# Side-chain chemistry at a nanobody interface with a bacterial metal uptake regulator

A protein surface that mixes charged and greasy groups poses a double problem: a binder must cover the nonpolar patches while replacing the hydrogen bonds that polar groups lose when water is displaced. The site considered here, on a bacterial Fe2+/Zn2+ uptake regulation protein, is such a surface, with lysines and carboxylates lying among tyrosines and leucines.

Target sequence: MQQNNLKKEVMKMTYKVEELKDYLKKHGIRPSTIRLKILQYLLENRIHPTAEDIYKSLVNDIPTLSKTSVYNTLDLFLEKGVVNTLSLKEKELRYDINTYLHGHFKCEVCGKVYDFPVTDKILEVNELEGFTIKSIDINAYGICKKCNEKIKNNKEEE

Starting nanobody sequence: QWQLVESGGGLVQAGGSLRLSCTASGFNIGNSHVGWYRQTAGNEREWVAFITIRGTTNYADSVKGRFTISRDNAKNTVYLQMNSLKPEDTAVYYCATFKGGLTDAASWGQGTPVTVSS

Co-folded model of the target and the binder:
Amino acid sequence: MQQNNLKKEVMKMTYKVEELKDYLKKHGIRPSTIRLKILQYLLENRIHPTAEDIYKSLVNDIPTLSKTSVYNTLDLFLEKGVVNTLSLKEKELRYDINTYLHGHFKCEVCGKVYDFPVTDKILEVNELEGFTIKSIDINAYGICKKCNEKIKNNKEEE
Amino acid sequence: QWQLVESGGGLVQAGGSLRLSCTASGFNIGNSHVGWYRQTAGNEREWVAFITIRGTTNYADSVKGRFTISRDNAKNTVYLQMNSLKPEDTAVYYCATFKGGLTDAASWGQGTPVTVSS
């Protein structure tokens, strides 16, 4: 059954607290209430959030939450490999819990960010033989399909 | 289409050493977090060691100082060097990869048995 897309695309996972604790411990992070809540948010909301997005989402549940503790937690998650950052030519960083190498496309019209797969062949660069690659960012910018269709339709009406 | 093959297990005397290998096919192992786990009959799999995509390593308390996880991206392989082996390290050893965040392992091999005799 290759085509069971509905289950994977609409399924929202609820994680047990012990699974979240174990994941942090595997990354060398001592669990805490704030760290667990931010991890849970990132896992349940794969929208490339900014630190501000995370703060605004959690402050109603944790009224004593500070922006500083959110930034400090995200810095720790970045240092320990729980997340990657995306700058995407923006003032604020976005955070991505999906750390496997993949690409990001940002539409310059609507601002939406799309994930796309990349082949592992990008890592087989003869010119970099003997180099140690610590990170690779693959970013594309342009006009998404939806915005292209809107531009095309508007021109035809003119 | 992710596949992992564990190898390098065997019989060894207490105090001895073994190096396990976890070789990936269908994906680049350097682009994922990799964990080693072990399992004895009738028990759940126990986490042993973890290496992040950035190369940070962490270990279960029971193996700290004795086991070392490492990665060789050119061979698409992650290793577990096991030193000062004890009979309680006897288990079937598995590796697993994670594509991003906390998810069930994307792939498990069939495992490589390790027996440590007293």

Residues are numbered sequentially along each chain, without an antibody numbering scheme. All structures and outcomes are computed predictions rather than measurements, and real binding may differ.

At the start, the binder's first complementarity-determining loop (CDR1) meets target Tyr100, Leu101 and Asp120. CDR2 and the nearby framework cover target Lys26 and His27, with CDR2 also reaching Asn84, while CDR3 lies against target Tyr15, Tyr23 and Leu43. Each round makes one or two swaps in the template, the best binder so far, and is judged against it.

## 1. Ile53Gln

Ile53Gln, in CDR2, ranks better. Isoleucine rests against target Thr99, whereas glutamine only grazes it. Binder Arg54 and Lys99 also lose hydrogen bonds to the backbone of target Val83 and Tyr100, respectively. A polar side chain may suit this lightly engaged position, but the contacts do not explain the gain. Gln53 enters the template.

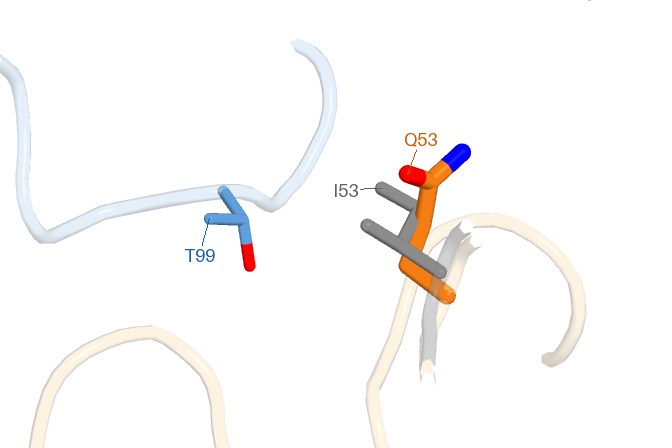
Ile53Gln beside target Thr99, with the old side chain gray, the new one orange and target residues blue. Throughout, dashed lines are the polar contacts of just the one model drawn; the text goes by what most predictions agree on, which may be fewer bonds.

## 2. Gly101Asn

The CDR3 swap Gly101Asn ranks far worse. Glycine sits at the edge of contact with target Tyr23, Leu43 and Arg46, and the variant cannot be placed reliably on the target. The loop may need a backbone shape that glycine adopts more easily than other residues. Gly101 stays.

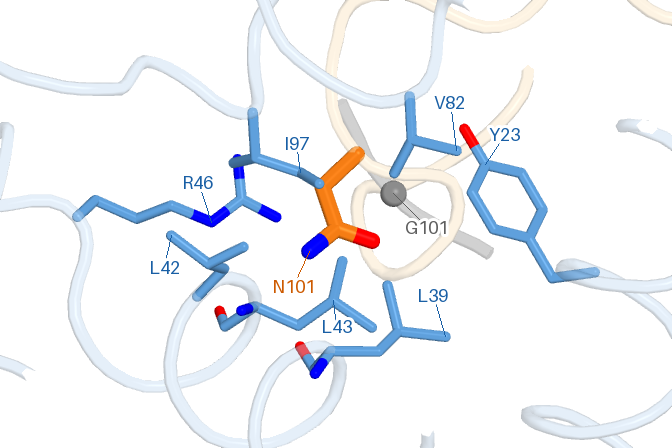
Gly101Asn laid onto the template's pose, near target Tyr23, Leu43 and Arg46.

## 3. Phe50Leu and Leu102Phe

Together, Phe50Leu in CDR2 and Leu102Phe in CDR3 rank worse. Binder residue 50 still covers target Lys26 and His27, and residue 102 still meets target Tyr15, Glu19, Leu20, Tyr23 and Leu43. The unchanged partners leave the result unexplained, though exchanging flat rings and branched chains could spoil the fit at either position. Neither swap is kept.

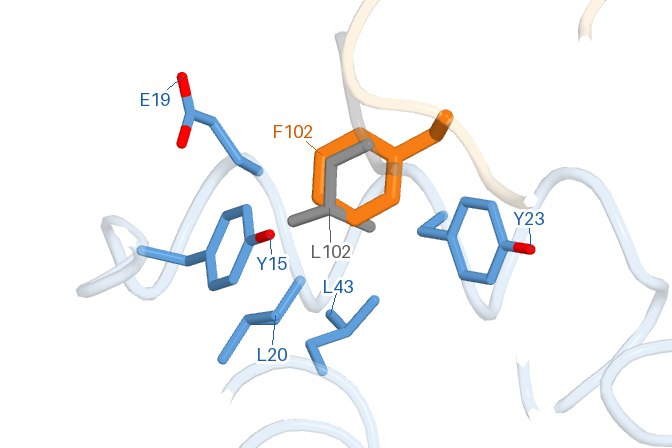
Leu102Phe among target Tyr15, Glu19, Leu20, Tyr23 and Leu43.

## 4. Thr103Pro

With Thr103Pro in CDR3, the design ranks better. Threonine has no lasting contact, but proline settles against target Tyr15, Tyr23 and Leu43 as binder Leu102 withdraws from both tyrosines. Binder His33 gains a hydrogen bond to target Tyr23, although binder Asp104 approaches the similarly charged target Glu19. Proline's nonpolar ring plausibly suits the aromatic patch and may also stiffen the loop. Pro103 is carried forward.

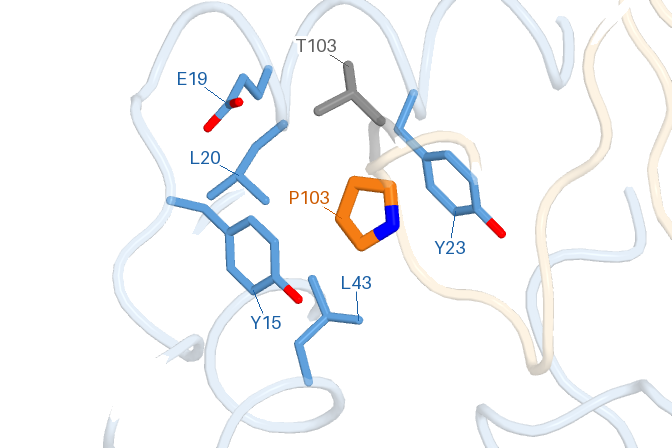
Thr103Pro near target Tyr15, Tyr23 and Leu43, with the old binder laid onto the new pose.

## 5. Gly101Tyr and Asp104Glu

The CDR3 pair Gly101Tyr and Asp104Glu ranks worse and is dropped. Tyrosine reaches target Arg46, Ile97 and Asn98, but glycine's backbone hydrogen bond to target Tyr23 disappears, as do binder His33's contacts with that residue. Glutamate loses aspartate's contact with target Tyr15 and remains near target Glu19, so the likely repulsion persists. Either swap could be responsible.

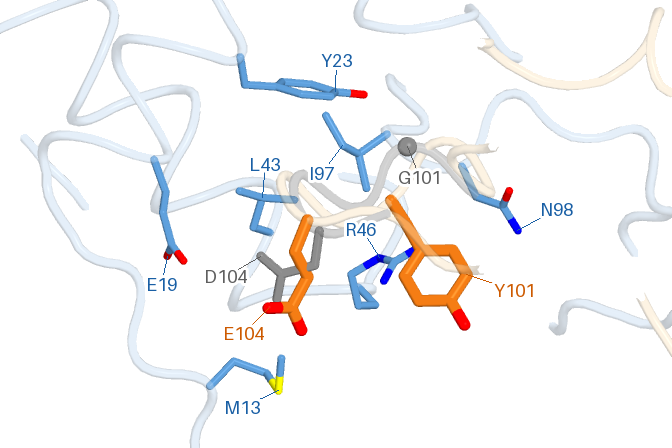
Gly101Tyr and Asp104Glu with target Glu19, Tyr23, Arg46, Ile97 and Asn98.

## 6. Asn31Val and Thr52Ser

Combining Asn31Val in CDR1 with Thr52Ser in CDR2 gives a design that ranks worse. Valine keeps asparagine's contact with target Tyr100 and adds Leu101 and Leu123, while serine, like threonine, only skims target His27 and Lys80. The wider nonpolar contact brings no net benefit, and the source of the cost is unclear. The template is unchanged.

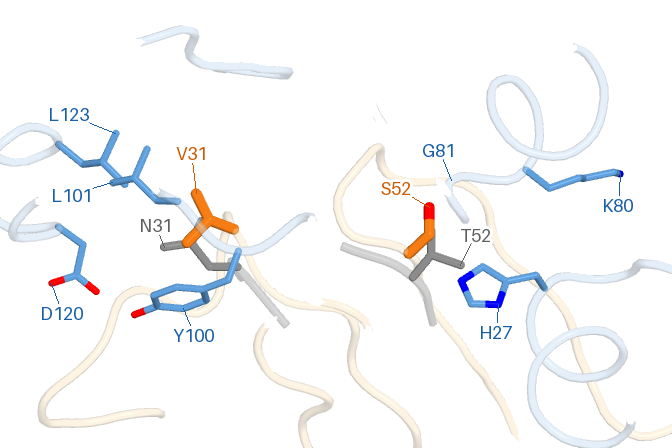
Asn31Val and Thr52Ser with target His27, Lys80, Tyr100, Leu101 and Leu123.

## 7. Asn28Thr

Asn28Thr, in CDR1, ranks about the same. Both small polar residues lie against target Asp120 and hydrogen-bond to it, and threonine adds a bond through its backbone. Binder His33 meanwhile loses its hold on target Tyr23, which may offset that addition. The template keeps asparagine in this round.

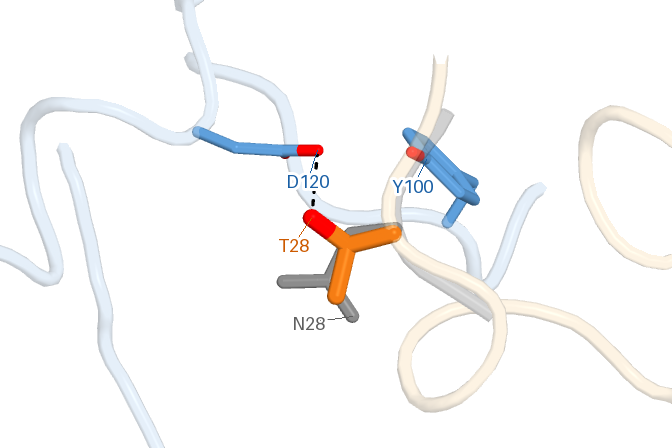
Asn28Thr beside target Tyr100 and Asp120.

## 8. Arg54Phe

After Arg54Phe in CDR2, the design ranks far worse. Arginine hydrogen-bonds to target Asn84 and to the backbone of target Leu78 and Val83, and no dependable arrangement emerges for the variant. A phenyl ring cannot donate such bonds, which probably contributes to the decline. Arg54 is retained.

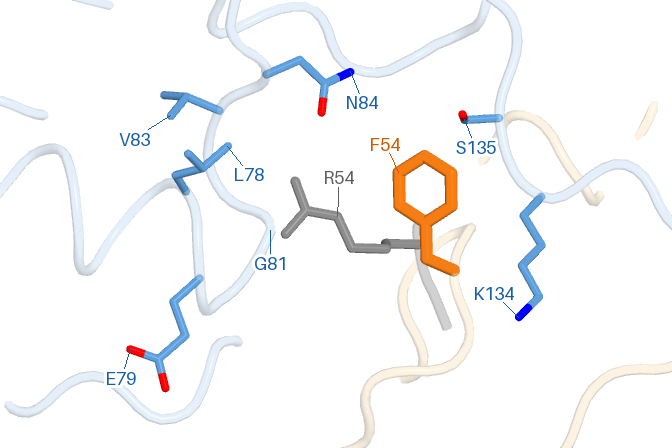
Arg54Phe laid onto the template's pose, near target Leu78, Val83 and Asn84.

## 9. Asn58Val

Asn58Val, in CDR2, ranks far worse and is discarded. The asparagine amide hydrogen-bonds to the backbone of target Lys25, whereas with valine the binder's placement becomes uncertain. Valine is both nonpolar and branched close to the main chain, so either its chemistry or its shape may be at fault.

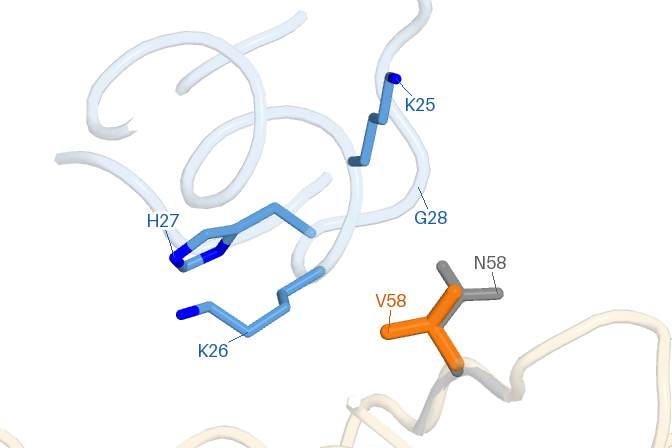
Asn58Val laid onto the template's pose, beside target Lys25, Lys26, His27 and Gly28.

## 10. Gly100Gln

The CDR3 swap Gly100Gln leaves the ranking essentially level. Glycine lies loosely along target Arg46 and the loop from Ile97 to Tyr100. Glutamine leans on target Asn98 and bonds through its backbone to Arg46, but binder His33 loses contacts with target Tyr23 and His27. Gains and losses may cancel, and Gly100 remains.

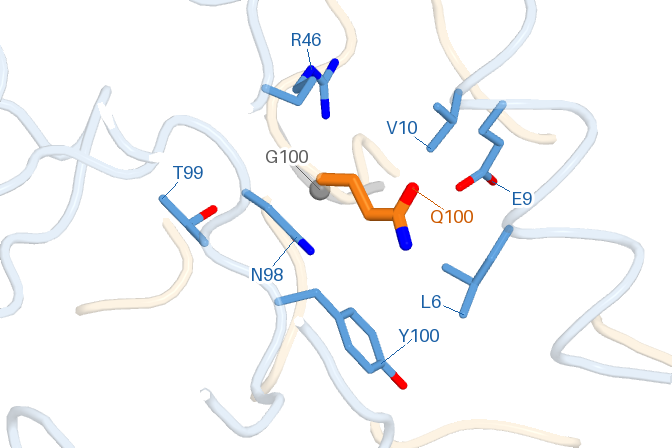
Gly100Gln with target Arg46, Asn98, Thr99 and Tyr100.

## 11. Asn31Phe

With Asn31Phe in CDR1, the design ranks much as before. Asparagine touches target Tyr100, and the larger ring extends to target Leu101, Leu123 and Ile136 as well. This nonpolar patch appears to have room for an aromatic group, yet covering it earns no clear advantage. The swap is not adopted.

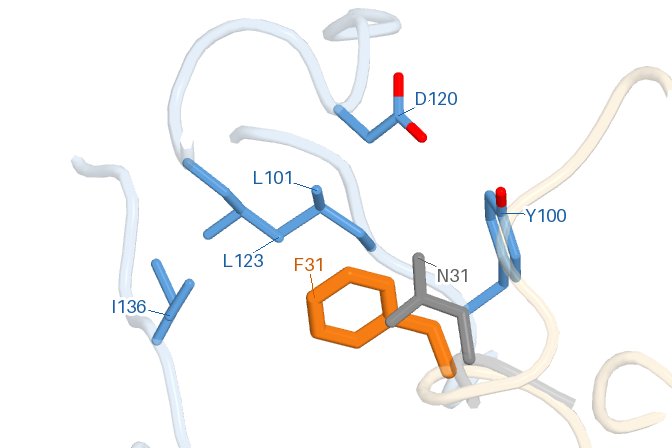
Asn31Phe among target Tyr100, Leu101, Leu123 and Ile136.

## 12. Asn58Val and Gly100Tyr

Asn58Val in CDR2 and Gly100Tyr in CDR3 jointly rank far worse. In the template, asparagine bonds to the backbone of target Lys25 and glycine brushes the target loop around Asn98, but the variant has no trustworthy pose to compare. Valine alone is similarly damaging in round 9, so little can be inferred about the tyrosine. Both are set aside.

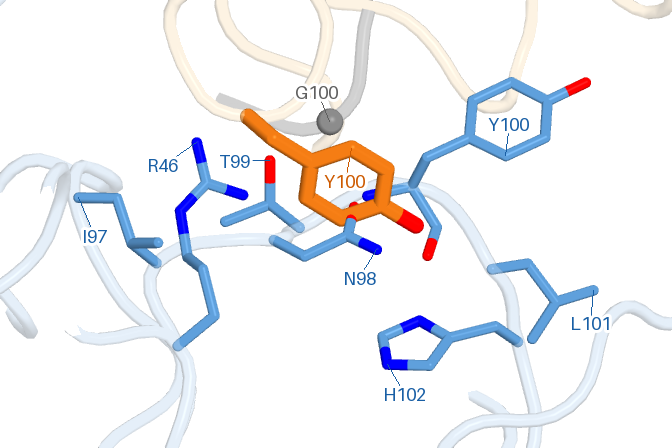
Gly100Tyr laid onto the template's pose, near target Arg46, Asn98 and Tyr100.

## 13. Asn31Asp and Arg54Gly

A design carrying Asn31Asp in CDR1 and Arg54Gly in CDR2 ranks worse. Aspartate gives up the contact with target Tyr100 and puts a negative charge near target Asp120. Glycine removes arginine's hydrogen bonds to target Leu78, Val83 and Asn84. Repulsion and lost bonding are both plausible costs, though this round cannot separate them. The template stands.

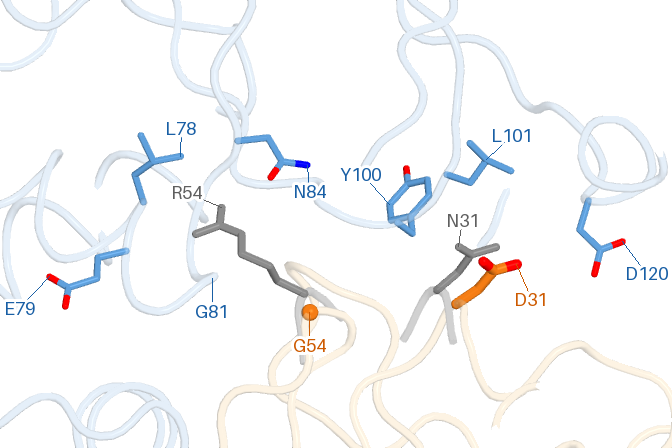
Asn31Asp and Arg54Gly with target Leu78, Asn84, Tyr100 and Asp120.

## 14. Leu102Gln

Leu102Gln, in CDR3, ranks far worse and is not kept. Leucine now makes only glancing contact with target Tyr15, Tyr23 and Arg46, and glutamine does much the same while also brushing Asn98. The binder shifts, however, and its Trp2 and Asn31 come away from target Tyr100. A long polar side chain may unsettle the loop, but the local contacts hardly account for so large an effect.

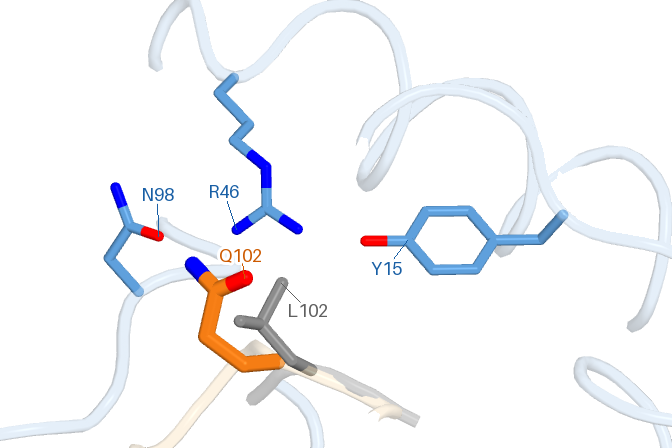
Leu102Gln near target Tyr15, Arg46 and Asn98.

## 15. Asn28Thr and Leu102Gly

Pairing Asn28Thr in CDR1 with Leu102Gly in CDR3 yields a design that ranks better. Threonine again adds a backbone hydrogen bond to target Asp120, and glycine replaces leucine's marginal contacts with a backbone bond to target Tyr23. Binder Gly100 gains a backbone bond to target Arg46, and binder Ser32 meets target Tyr100. In exchange, binder His33 leaves target Tyr23 and binder Pro103 leaves target Leu43.

Because Asn28Thr alone is neutral on this template in round 7, the gain probably depends on glycine, alone or together with threonine. Its flexibility may let the loop's main chain approach the target. Both swaps join the template.

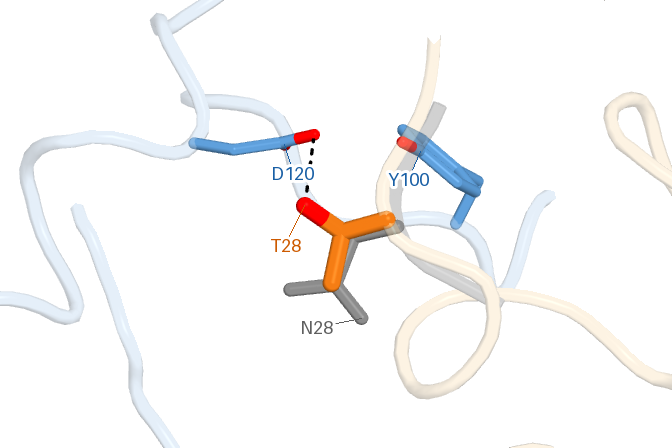
Asn28Thr with target Tyr100 and Asp120.

## 16. Arg54Tyr and Gly101Asp

With Arg54Tyr in CDR2 and Gly101Asp in CDR3, the design ranks far worse. Arginine's hydrogen bond to target Asn84 and glycine's backbone bond to target Arg46 vanish as the binder moves. Tyrosine now lies against target Glu108, aspartate grazes target Lys150, and binder Thr28 loses its bonds to target Asp120. Each position is sensitive when changed alone, so either swap could drive the displacement. Neither is retained.

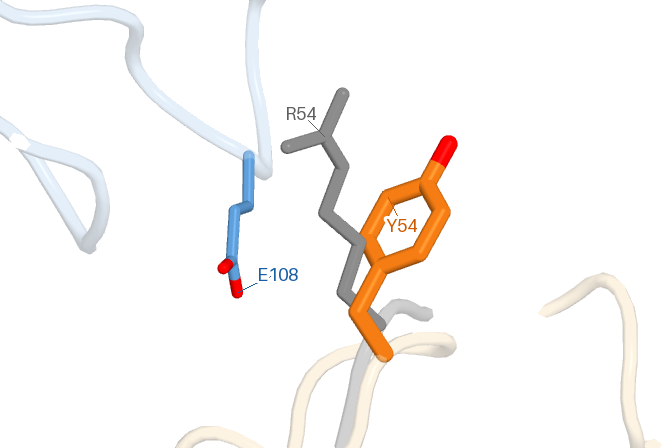
Arg54Tyr beside target Glu108, with the old binder laid onto the new pose.

## 17. Asn58Tyr

The CDR2 swap Asn58Tyr ranks far worse. Asparagine here rests on target Lys26, while tyrosine spreads across target Lys26, His27 and Gly28 and bonds to the His27 backbone. However, binder framework residue Tyr37 loses its hydrogen bond to target Lys26. The bulky ring may disturb the arrangement around this lysine by more than its new contacts repay. Asn58 stays.

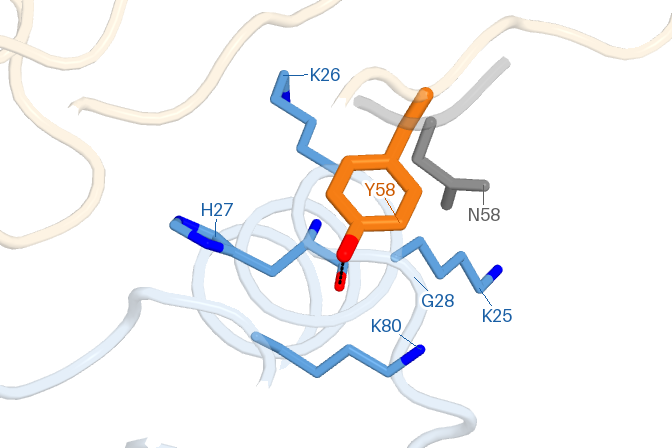
Asn58Tyr with target Lys25, Lys26, His27, Gly28 and Lys80.

## 18. Asn31Arg

Asn31Arg, in CDR1, makes no clear difference to the ranking. In this template, asparagine touches target Tyr100 and Leu101 and hydrogen-bonds to Asp120. Arginine lies along target Tyr100 and Leu123 but, despite its positive charge, forms no salt bridge with Asp120. Binder Trp2 also parts from target Tyr100. The swap is not taken up.

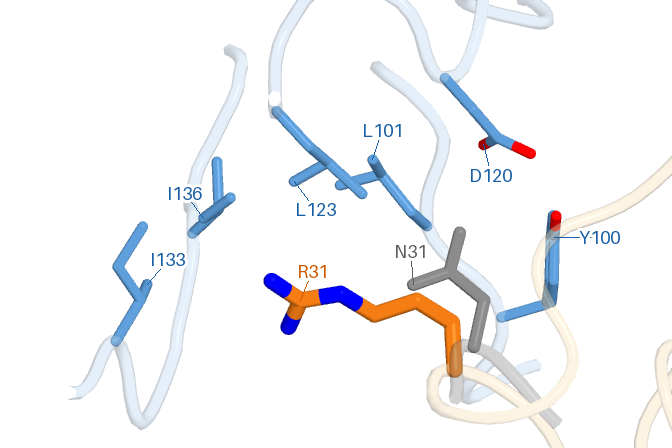
Asn31Arg among target Tyr100, Leu101, Asp120 and Leu123.

## The resulting design and the preferences of the site

The best design is the template from round 15, carrying Asn28Thr, Ile53Gln, Leu102Gly and Thr103Pro. It ranks far better than the start, and its interface is predicted with moderate confidence.

Final sequence: QWQLVESGGGLVQAGGSLRLSCTASGFTIGNSHVGWYRQTAGNEREWVAFITQRGTTNYADSVKGRFTISRDNAKNTVYLQMNSLKPEDTAVYYCATFKGGGPDAASWGQGTPVTVSS

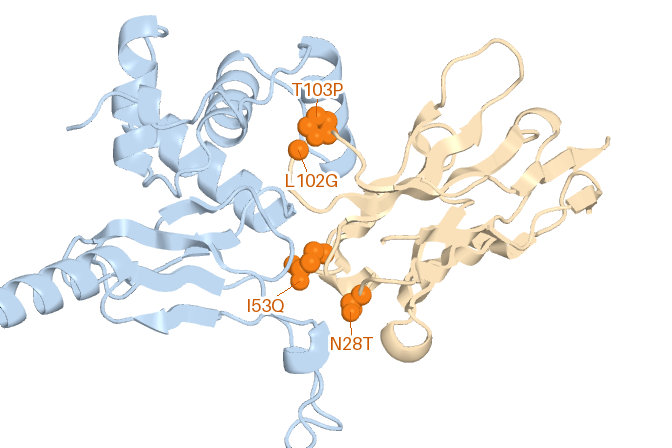
The whole final complex, with the target pale blue, the binder pale orange and side chains that differ from the start as orange spheres.

In CDR3, the predictions favor a compact nonpolar ring preceded by an accessible backbone. Binder Pro103 covers target Tyr15, Glu19 and Tyr23, while the glycines at binder positions 100 to 102 offer main-chain hydrogen bonds to target Arg46 and Tyr23. Position 100 tolerates glutamine, but 102 does not, and every variant that replaces Gly101 ranks lower.

In CDR2, they favor polar side chains: Arg54 for bonding to target Asn84, the lightly engaged Gln53, and the small amide of Asn58. The last sits against target Lys26 alongside the binder's aromatic Tyr37, Trp47 and Phe50.

In CDR1, a small hydrogen-bonding residue at position 28, threonine or asparagine, suits target Asp120, and binder His33 bonds to target Gly81 and Thr99. Binder Trp2, Asn31, Ser32 and Lys99 surround target Tyr100, with position 31 accepting phenylalanine or arginine without benefit.

The predictions argue against aromatic rings at binder position 54, valine or tyrosine at 58 and, more tentatively, an added negative charge near target Asp120. Larger side chains often touch more of this target without ranking better, so the favored approach is to preserve the polar anchors and keep the CDR3 contact residues small.